Designing a minibinder against an addiction module antitoxin

The target is an addiction module antitoxin from Bacillota, or possibly one domain of it. Its binding site combines an exposed strand with a helical surface where lysines flank nonpolar side chains.

Target sequence: MKMKYRIEYEKSCVKYLKKLDKNTQIRIINAINQLPFGDIKRLQGSTEDYRLRVGQYRVIFSRYEEELLVKIIQISPRGQIYK

Starting minibinder, 94 residues: MFVFISYFLNLLDEIQKNNPSLYNSIKSQMESYRKGKGKAKAKTKEDEIAAAIVGGILLAAEIEGDMDSEEKKDLLDIFLNYMDSKEEEAKKKQ

A model of the two together, with the target as the first chain:
Amino acid sequence: MKMKYRIEYEKSCVKYLKKLDKNTQIRIINAINQLPFGDIKRLQGSTEDYRLRVGQYRVIFSRYEEELLVKIIQISPRGQIYK
Amino acid sequence: MFVFISYFLNLLDEIQKNNPSLYNSIKSQMESYRKGKGKAKAKTKEDEIAAAIVGGILLAAEIEGDMDSEEKKDLLDIFLNYMDSKEEEAKKKQ
Repeated sequence: MKMKYRIEYEKSCVKYLKKLDKNTQIRIINAINQLPFGDIKRLQGSTEDYRLRVGQYRVIFSRYEEELLVKIIQISPRGQIYK
Repeated sequence: MFVFISYFLNLLDEIQKNNPSLYNSIKSQMESYRKGKGKAKAKTKEDEIAAAIVGGILLAAEIEGDMDSEEKKDLLDIFLNYMDSKEEEAKKKQ
């Protein structure tokens, strides 16, 4: 990992992470820190938006290659039933 | 509004390896802010450096991240949990 992305979190993601149990919180943070590696897919119809899968959770992020920047937009459970 | 969490986590990892005294001072400053007591009294040079680091992190969260006092407490909890996790991991290497 010779290039390091700046990773910024939407503050709502900070609030969401705080509600999770400590082990899950740390797993998600560690997975985010390794971006752009990991279980990622580009969101359909987007040029900069991606999904990172971490266990039962997904992380929506935007990747800005020219700035070496990743913005964490949303963290949510996968397959959420109630909306 | 966005917060540069990963930069500070990487910094904490390096400090834990290279300067445990500073690492412990940073943890103490974060705990003091988390309790609503603000900056802890600096007794050593490491305490002074730690206070500057934690104060800077919280100022950036307020100004760049537009975080209020409760949101900053959430941020501190995340950092403290991360530090506890890394300390537990370091114990396994003994």

All structures and binding effects here are computed predictions, not measurements. Substitutions are always in the binder, and each variant is built from and compared with the working design, the best one so far.

1. True or false: changing asparagine 81 to serine has little effect on predicted binding. Result: False; predicted binding deteriorates. Asn81, in the binder's fourth helix, rests against target Lys22 and hydrogen bonds to target Gln25. Serine keeps the first contact but seems too short for the second. A new salt bridge from binder Asp84 to target Lys22 apparently does not compensate.

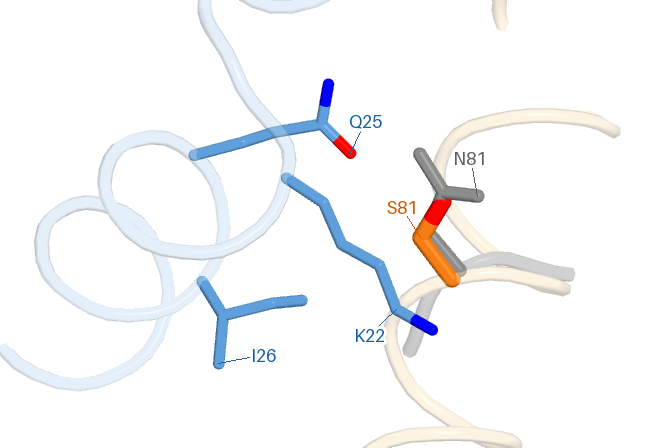
Asparagine 81 (gray) to serine (orange), with target Lys22, Gln25 and Ile26 in blue. Each close-up shows one of several predicted models, with close polar atoms joined by dashes; a bond that most other predictions lack is treated as absent in the text.

2. What do phenylalanine 2 to leucine and glutamate 71 to asparagine do to affinity? Result: They greatly reduce predicted affinity, leaving no reliable bound structure. Binder Phe2 had lain against target Glu8, Tyr9, Glu10, Lys71 and Ile73, while binder Glu71 formed a salt bridge with target Lys11. Losing the broad ring, the charge or both could be responsible.

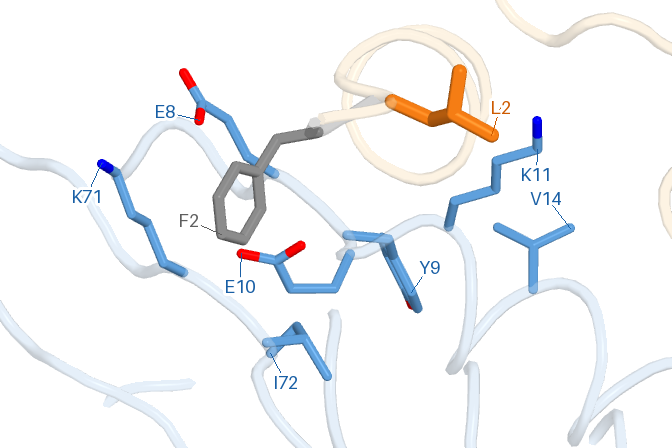
Phenylalanine 2 to leucine, near target Glu8, Tyr9, Glu10 and Lys71.

3. Give a verdict on glycine 65 to threonine with glutamate 71 to tryptophan: tighter, looser or the same? Result: Predicted to be much looser, with no dependable placement on the target. Gly65 had grazed target Lys11, the partner of binder Glu71. Tryptophan cannot form that salt bridge, and either larger residue may crowd the lysine.

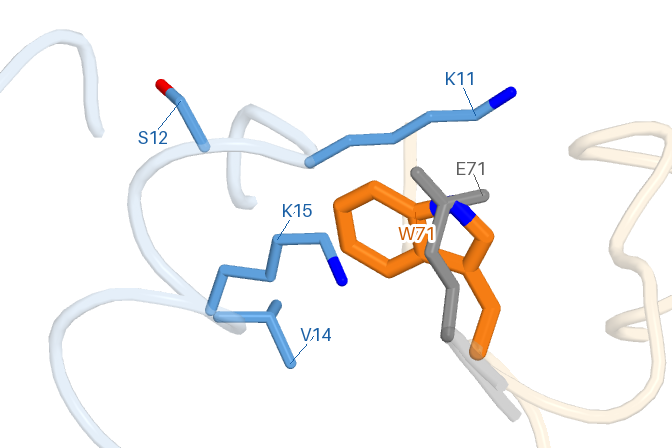
Glutamate 71 to tryptophan, near target Lys11, Val14 and Lys15.

4. After phenylalanine 4 to tyrosine and isoleucine 78 to valine, how well is the binder expected to bind? Result: Probably less well. Position 4 loses its light touch on target Ile7 and Glu8, and position 78 shifts from target Val14 to Lys18. Salt bridges rearrange, and hydrogen bonds to target Ile7 and Gln25 disappear, which may explain the decline.

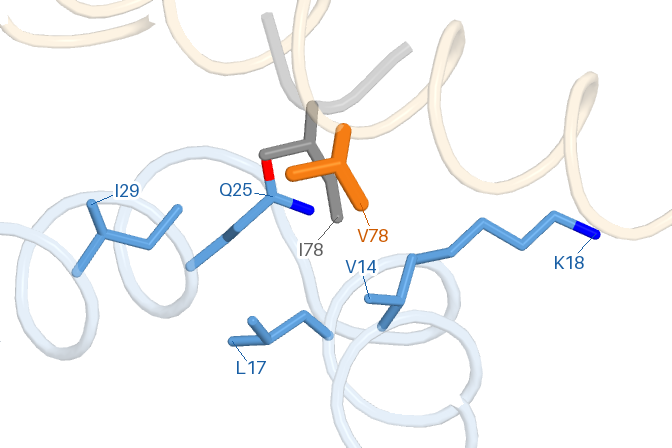
Isoleucine 78 to valine, near target Val14, Leu17 and Lys18.

5. Is serine 6 to leucine with aspartate 77 to glutamine likely to strengthen binding? Result: No, it is predicted to weaken it. Leu6 bonds to target Ile7 through its backbone but lacks serine's hydroxyl. Gln77 still touches target Lys18, although the salt bridge passes to binder Asp74. Either the lost hydroxyl or the lost charge could matter.

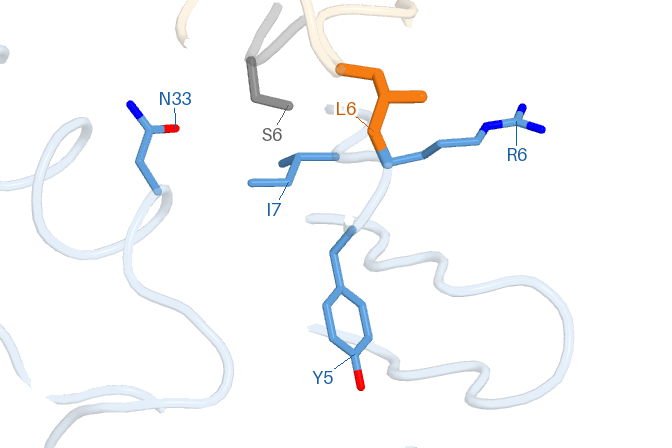
Serine 6 to leucine, near target Arg6, Ile7 and Asn33.

6. True or false: isoleucine 5 to methionine with aspartate 66 to glycine changes binding very little. Result: False; predicted binding improves, and both enter the working design. Met5 retains the contact with target Tyr9 and adds a backbone hydrogen bond to target Ile7, perhaps because an unbranched side chain lets the backbones align. Gly66 preserves the backbone bond to target Lys11, and binder Tyr82 gains contact with target Ile29. Neither substitution can be credited alone.

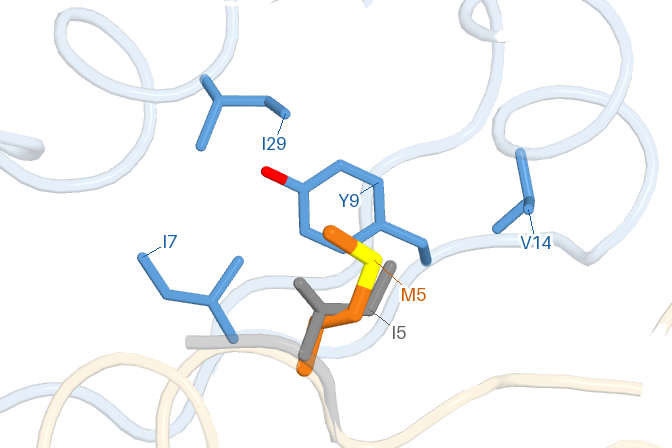
Isoleucine 5 to methionine, near target Ile7, Tyr9 and Ile29.

7. What happens to affinity with phenylalanine 2 to asparagine, valine 3 to isoleucine, leucine 58 to phenylalanine and glutamate 71 to aspartate? Result: Predicted affinity falls sharply, and no trustworthy complex emerges. Val3 had paired with the backbone of target Tyr9, while Leu58 had no lasting target contact. Removing the Phe2 ring and shortening the acid that reaches target Lys11 are plausible causes.

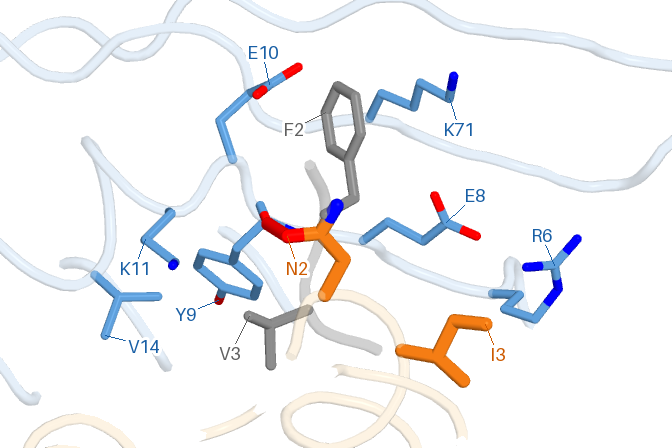
Phenylalanine 2 to asparagine and valine 3 to isoleucine, near target Glu8, Tyr9 and Glu10.

8. Tighter, looser or the same: what is the verdict on valine 3 to phenylalanine? Result: Tighter in the prediction, so Phe3 is kept. Its backbone hydrogen bond to target Tyr9 is the one valine made. Binder Asp84 gains a salt bridge to target Lys22, but that also appears in weaker variants, so the contacts do not clearly explain the gain.

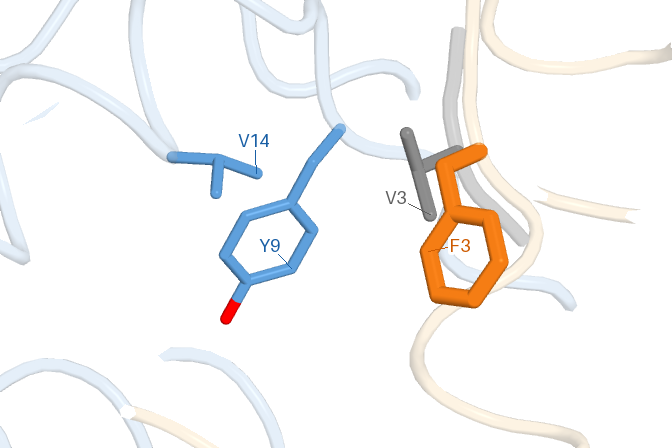
Valine 3 to phenylalanine, near target Tyr9 and Val14.

9. After methionine 1 to glutamine, phenylalanine 4 to proline, glutamate 62 to lysine and isoleucine 78 to valine, how well does the design bind? Result: It is predicted to bind better, and all four carry forward. Gln1 only brushes the target, Pro4 trades packing against target Arg6 for faint contacts, and position 62 stays off the interface. Val78 skims target Val14 and its neighbors, where isoleucine sat more firmly. These lighter contacts do not explain the improvement, though proline might usefully stiffen the binder's opening loop.

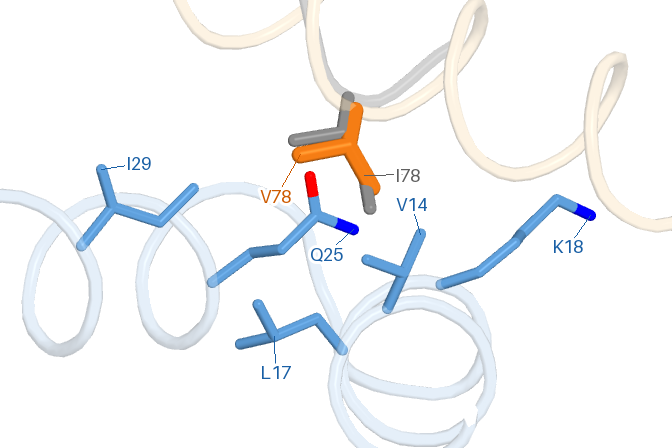
Isoleucine 78 to valine, among target Val14, Leu17, Lys18, Gln25 and Ile29.

10. Is leucine 9 to phenylalanine likely to strengthen binding? Result: No, the predicted effect is neutral, and Leu9 stays. From the binder's first helix, leucine just reaches target Ile29 and Asn33. The larger ring settles against that isoleucine, but the added nonpolar contact brings no evident benefit.

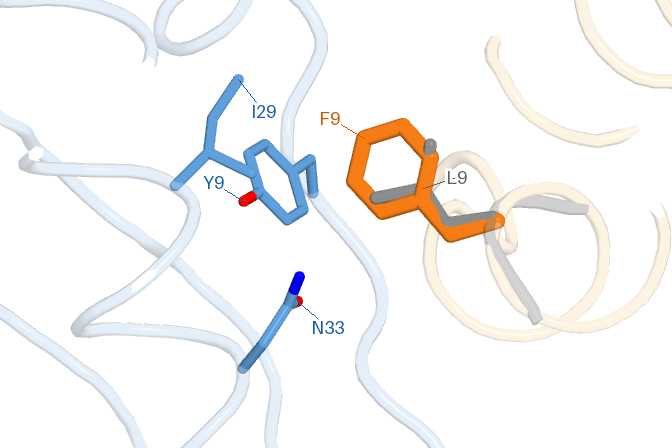
Leucine 9 to phenylalanine, near target Tyr9, Ile29 and Asn33.

11. True or false: phenylalanine 2 to tyrosine, serine 6 to tyrosine, glycine 66 to glutamine and asparagine 81 to leucine together change binding very little. Result: False; predicted binding deteriorates greatly. Tyr2 loses contact with target Ile73, positions 5 and 6 stop hydrogen bonding to target Ile7, and Leu81 cannot hydrogen bond to target Gln25. Binder Asp84 also loses its salt bridge, though Gln66 keeps its backbone bond. New packing by Tyr6 and Leu81 seems a poor exchange for these losses.

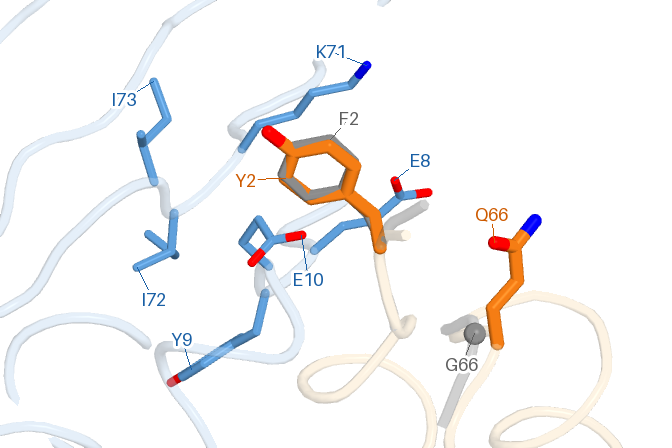
Phenylalanine 2 to tyrosine and glycine 66 to glutamine, with target Glu8, Tyr9, Lys71 and Ile73.

12. What do proline 4 to isoleucine, methionine 5 to glycine, asparagine 81 to glutamate and aspartate 84 to asparagine do to affinity? Result: They reduce predicted affinity severely, and the bound arrangement becomes uncertain. Glycine has no side chain to lay against target Tyr9, and Asn84 has no charge to pair with target Lys22. A floppier loop or a disturbed bond to target Gln25 may also contribute.

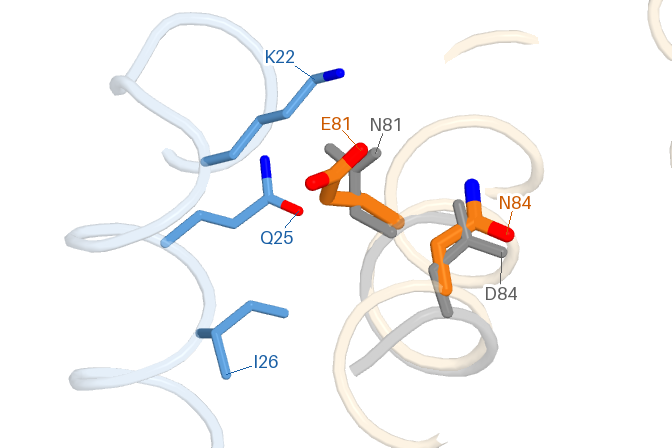
Asparagine 81 to glutamate and aspartate 84 to asparagine, near target Lys22, Gln25 and Ile26.

13. Give a verdict on phenylalanine 2 to histidine, phenylalanine 3 to valine, tyrosine 82 to phenylalanine and aspartate 84 to leucine: tighter, looser or the same? Result: Predicted to be far looser, without a credible docked structure. The variant makes position 2 more polar, undoes the favorable Phe3, alters the ring touching target Ile29 and removes the charge facing target Lys22. Their contributions cannot be separated.

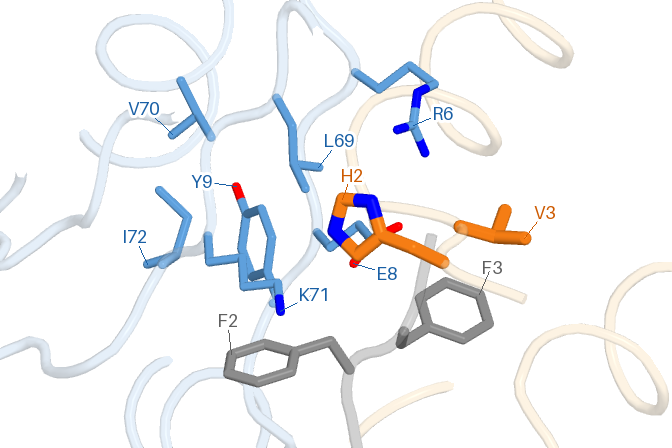
Phenylalanine 2 to histidine and phenylalanine 3 to valine, overlaid on the earlier design's pose near target Glu8, Tyr9 and Lys71.

14. After aspartate 74 to methionine, how well is the binder expected to bind? Result: Probably about as well as before, so Asp74 remains. Methionine keeps the contact with target Lys18 and extends to target Lys15, which also gains a salt bridge from binder Glu71. These additions may merely offset removing an acid from a positively charged neighborhood.

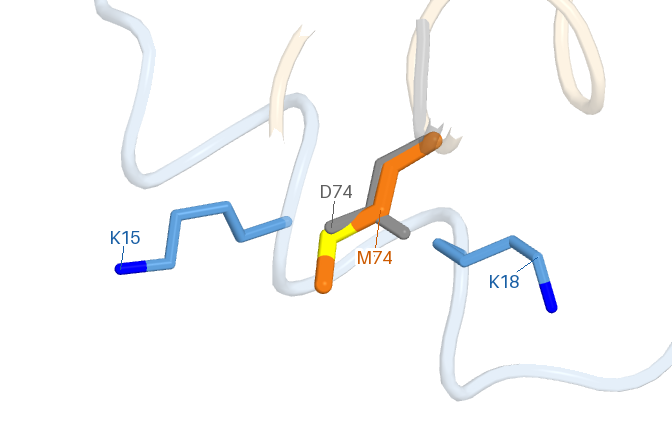
Aspartate 74 to methionine, near target Lys15 and Lys18.

15. Is valine 78 to tryptophan likely to strengthen binding? Result: No, predicted binding is much weaker, and the binder cannot be placed reliably. Valine only lightly meets target Val14, Leu17, Lys18, Gln25 and Ile29, but the space among them is probably too small for tryptophan's double ring.

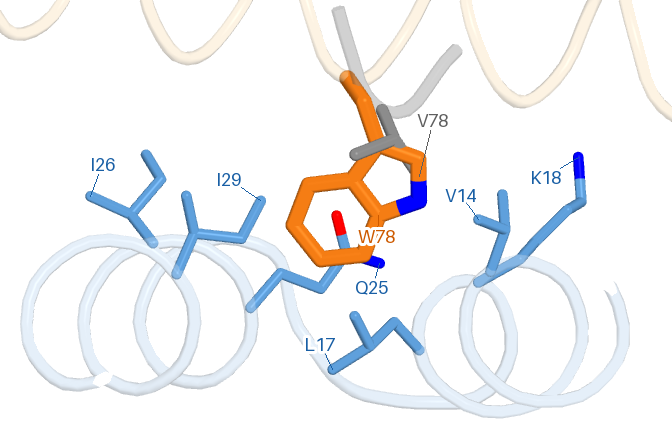
Valine 78 to tryptophan, among target Val14, Leu17, Lys18, Gln25 and Ile29.

16. True or false: glycine 66 to glutamate changes predicted binding very little. Result: True, and Gly66 is retained. This loop position bonds to target Lys11 through its backbone, which probably explains why a new side chain is tolerated. An added hydrogen bond from binder Gln1 to target Glu10 gives no clear advantage.

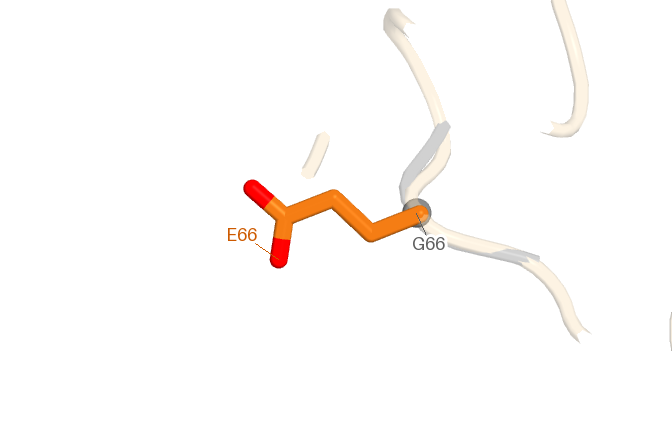
Glycine 66 to glutamate, with no target residue close enough to be drawn.

17. How does affinity respond to isoleucine 26 to valine, glycine 65 to alanine, glutamate 71 to aspartate and lysine 72 to proline? Result: Predicted affinity drops. The shorter Asp71 pairs with target Lys15 instead of Lys11, which position 65 still only grazes. Binder positions 26 and 72 make no consistent target contact, but proline could distort the fourth helix, so the switched salt bridge is only one candidate cause.

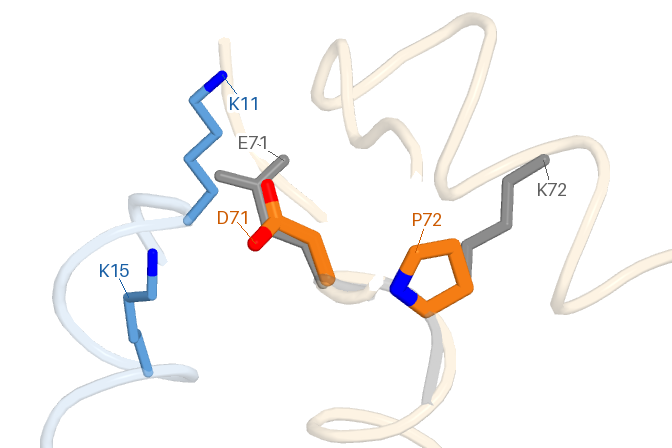
Glutamate 71 to aspartate and lysine 72 to proline, with target Lys11 and Lys15.

18. What is the verdict on glycine 65 to glutamate with valine 78 to leucine: tighter, looser or the same? Result: Modelled binding is looser. Leu78 presses more fully against target Val14, Leu17 and Gln25, while Glu65 skims target Tyr9 and Lys11. Binder Gly66 loses its backbone bond to that lysine, which may outweigh the extra packing.

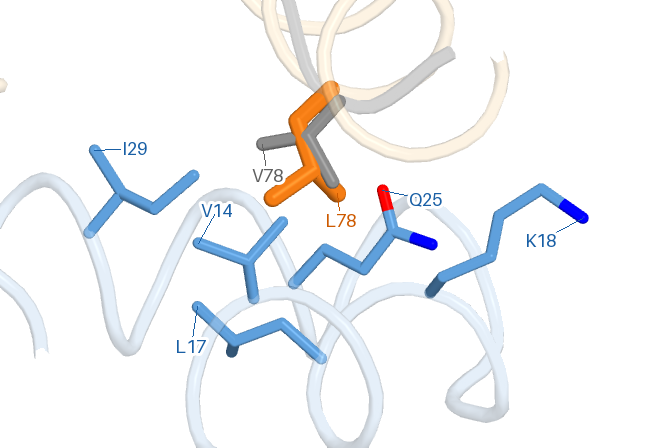
Valine 78 to leucine, near target Val14, Leu17 and Gln25.

The best design is variant 9, with a confidently modelled interface and far better predicted binding than the start. It carries methionine 1 to glutamine, valine 3 to phenylalanine, phenylalanine 4 to proline, isoleucine 5 to methionine, glutamate 62 to lysine, aspartate 66 to glycine and isoleucine 78 to valine.

Final sequence: QFFPMSYFLNLLDEIQKNNPSLYNSIKSQMESYRKGKGKAKAKTKEDEIAAAIVGGILLAAKIEGGMDSEEKKDLLDVFLNYMDSKEEEAKKKQ

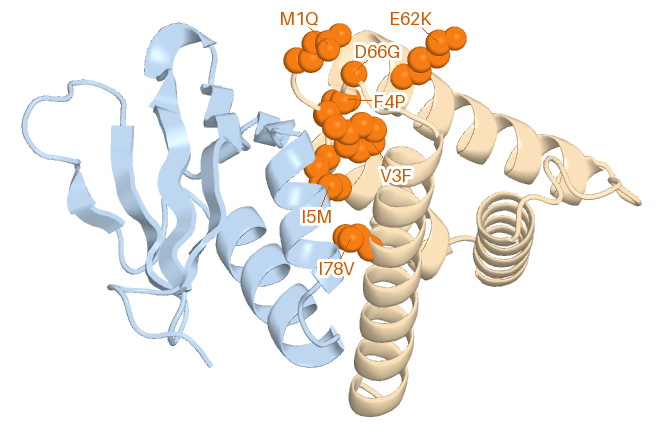
The final complex, with the target pale blue, the binder pale orange and side chains that differ from the start as orange spheres.

Along the target's strand, the predictions favor backbone pairing from binder positions 3, 5 and 6 to target Tyr9 and Ile7. They prefer phenylalanine over valine at 3, and the best design has phenylalanine at 2, flexible, nonpolar methionine at 5 and small, hydrogen-bonding serine at 6. Every variant replacing Phe2 fares far worse, although each includes other substitutions.

Across the target's helices, the predictions favor binder acids facing lysines: Glu71 with target Lys11, Asp77 with target Lys18 and Asp84 with target Lys22, though none is tested alone. They also favor an amide at binder position 81 that reaches target Gln25, and a backbone bond from position 66 to target Lys11. Binder Leu75 and Tyr82 cover the nonpolar target Val14 and Ile29, beside a modestly sized nonpolar residue at 78. The changes to avoid, by these predictions, are tryptophan at 78, serine at 81, and extra packing that comes at the cost of hydrogen bonds.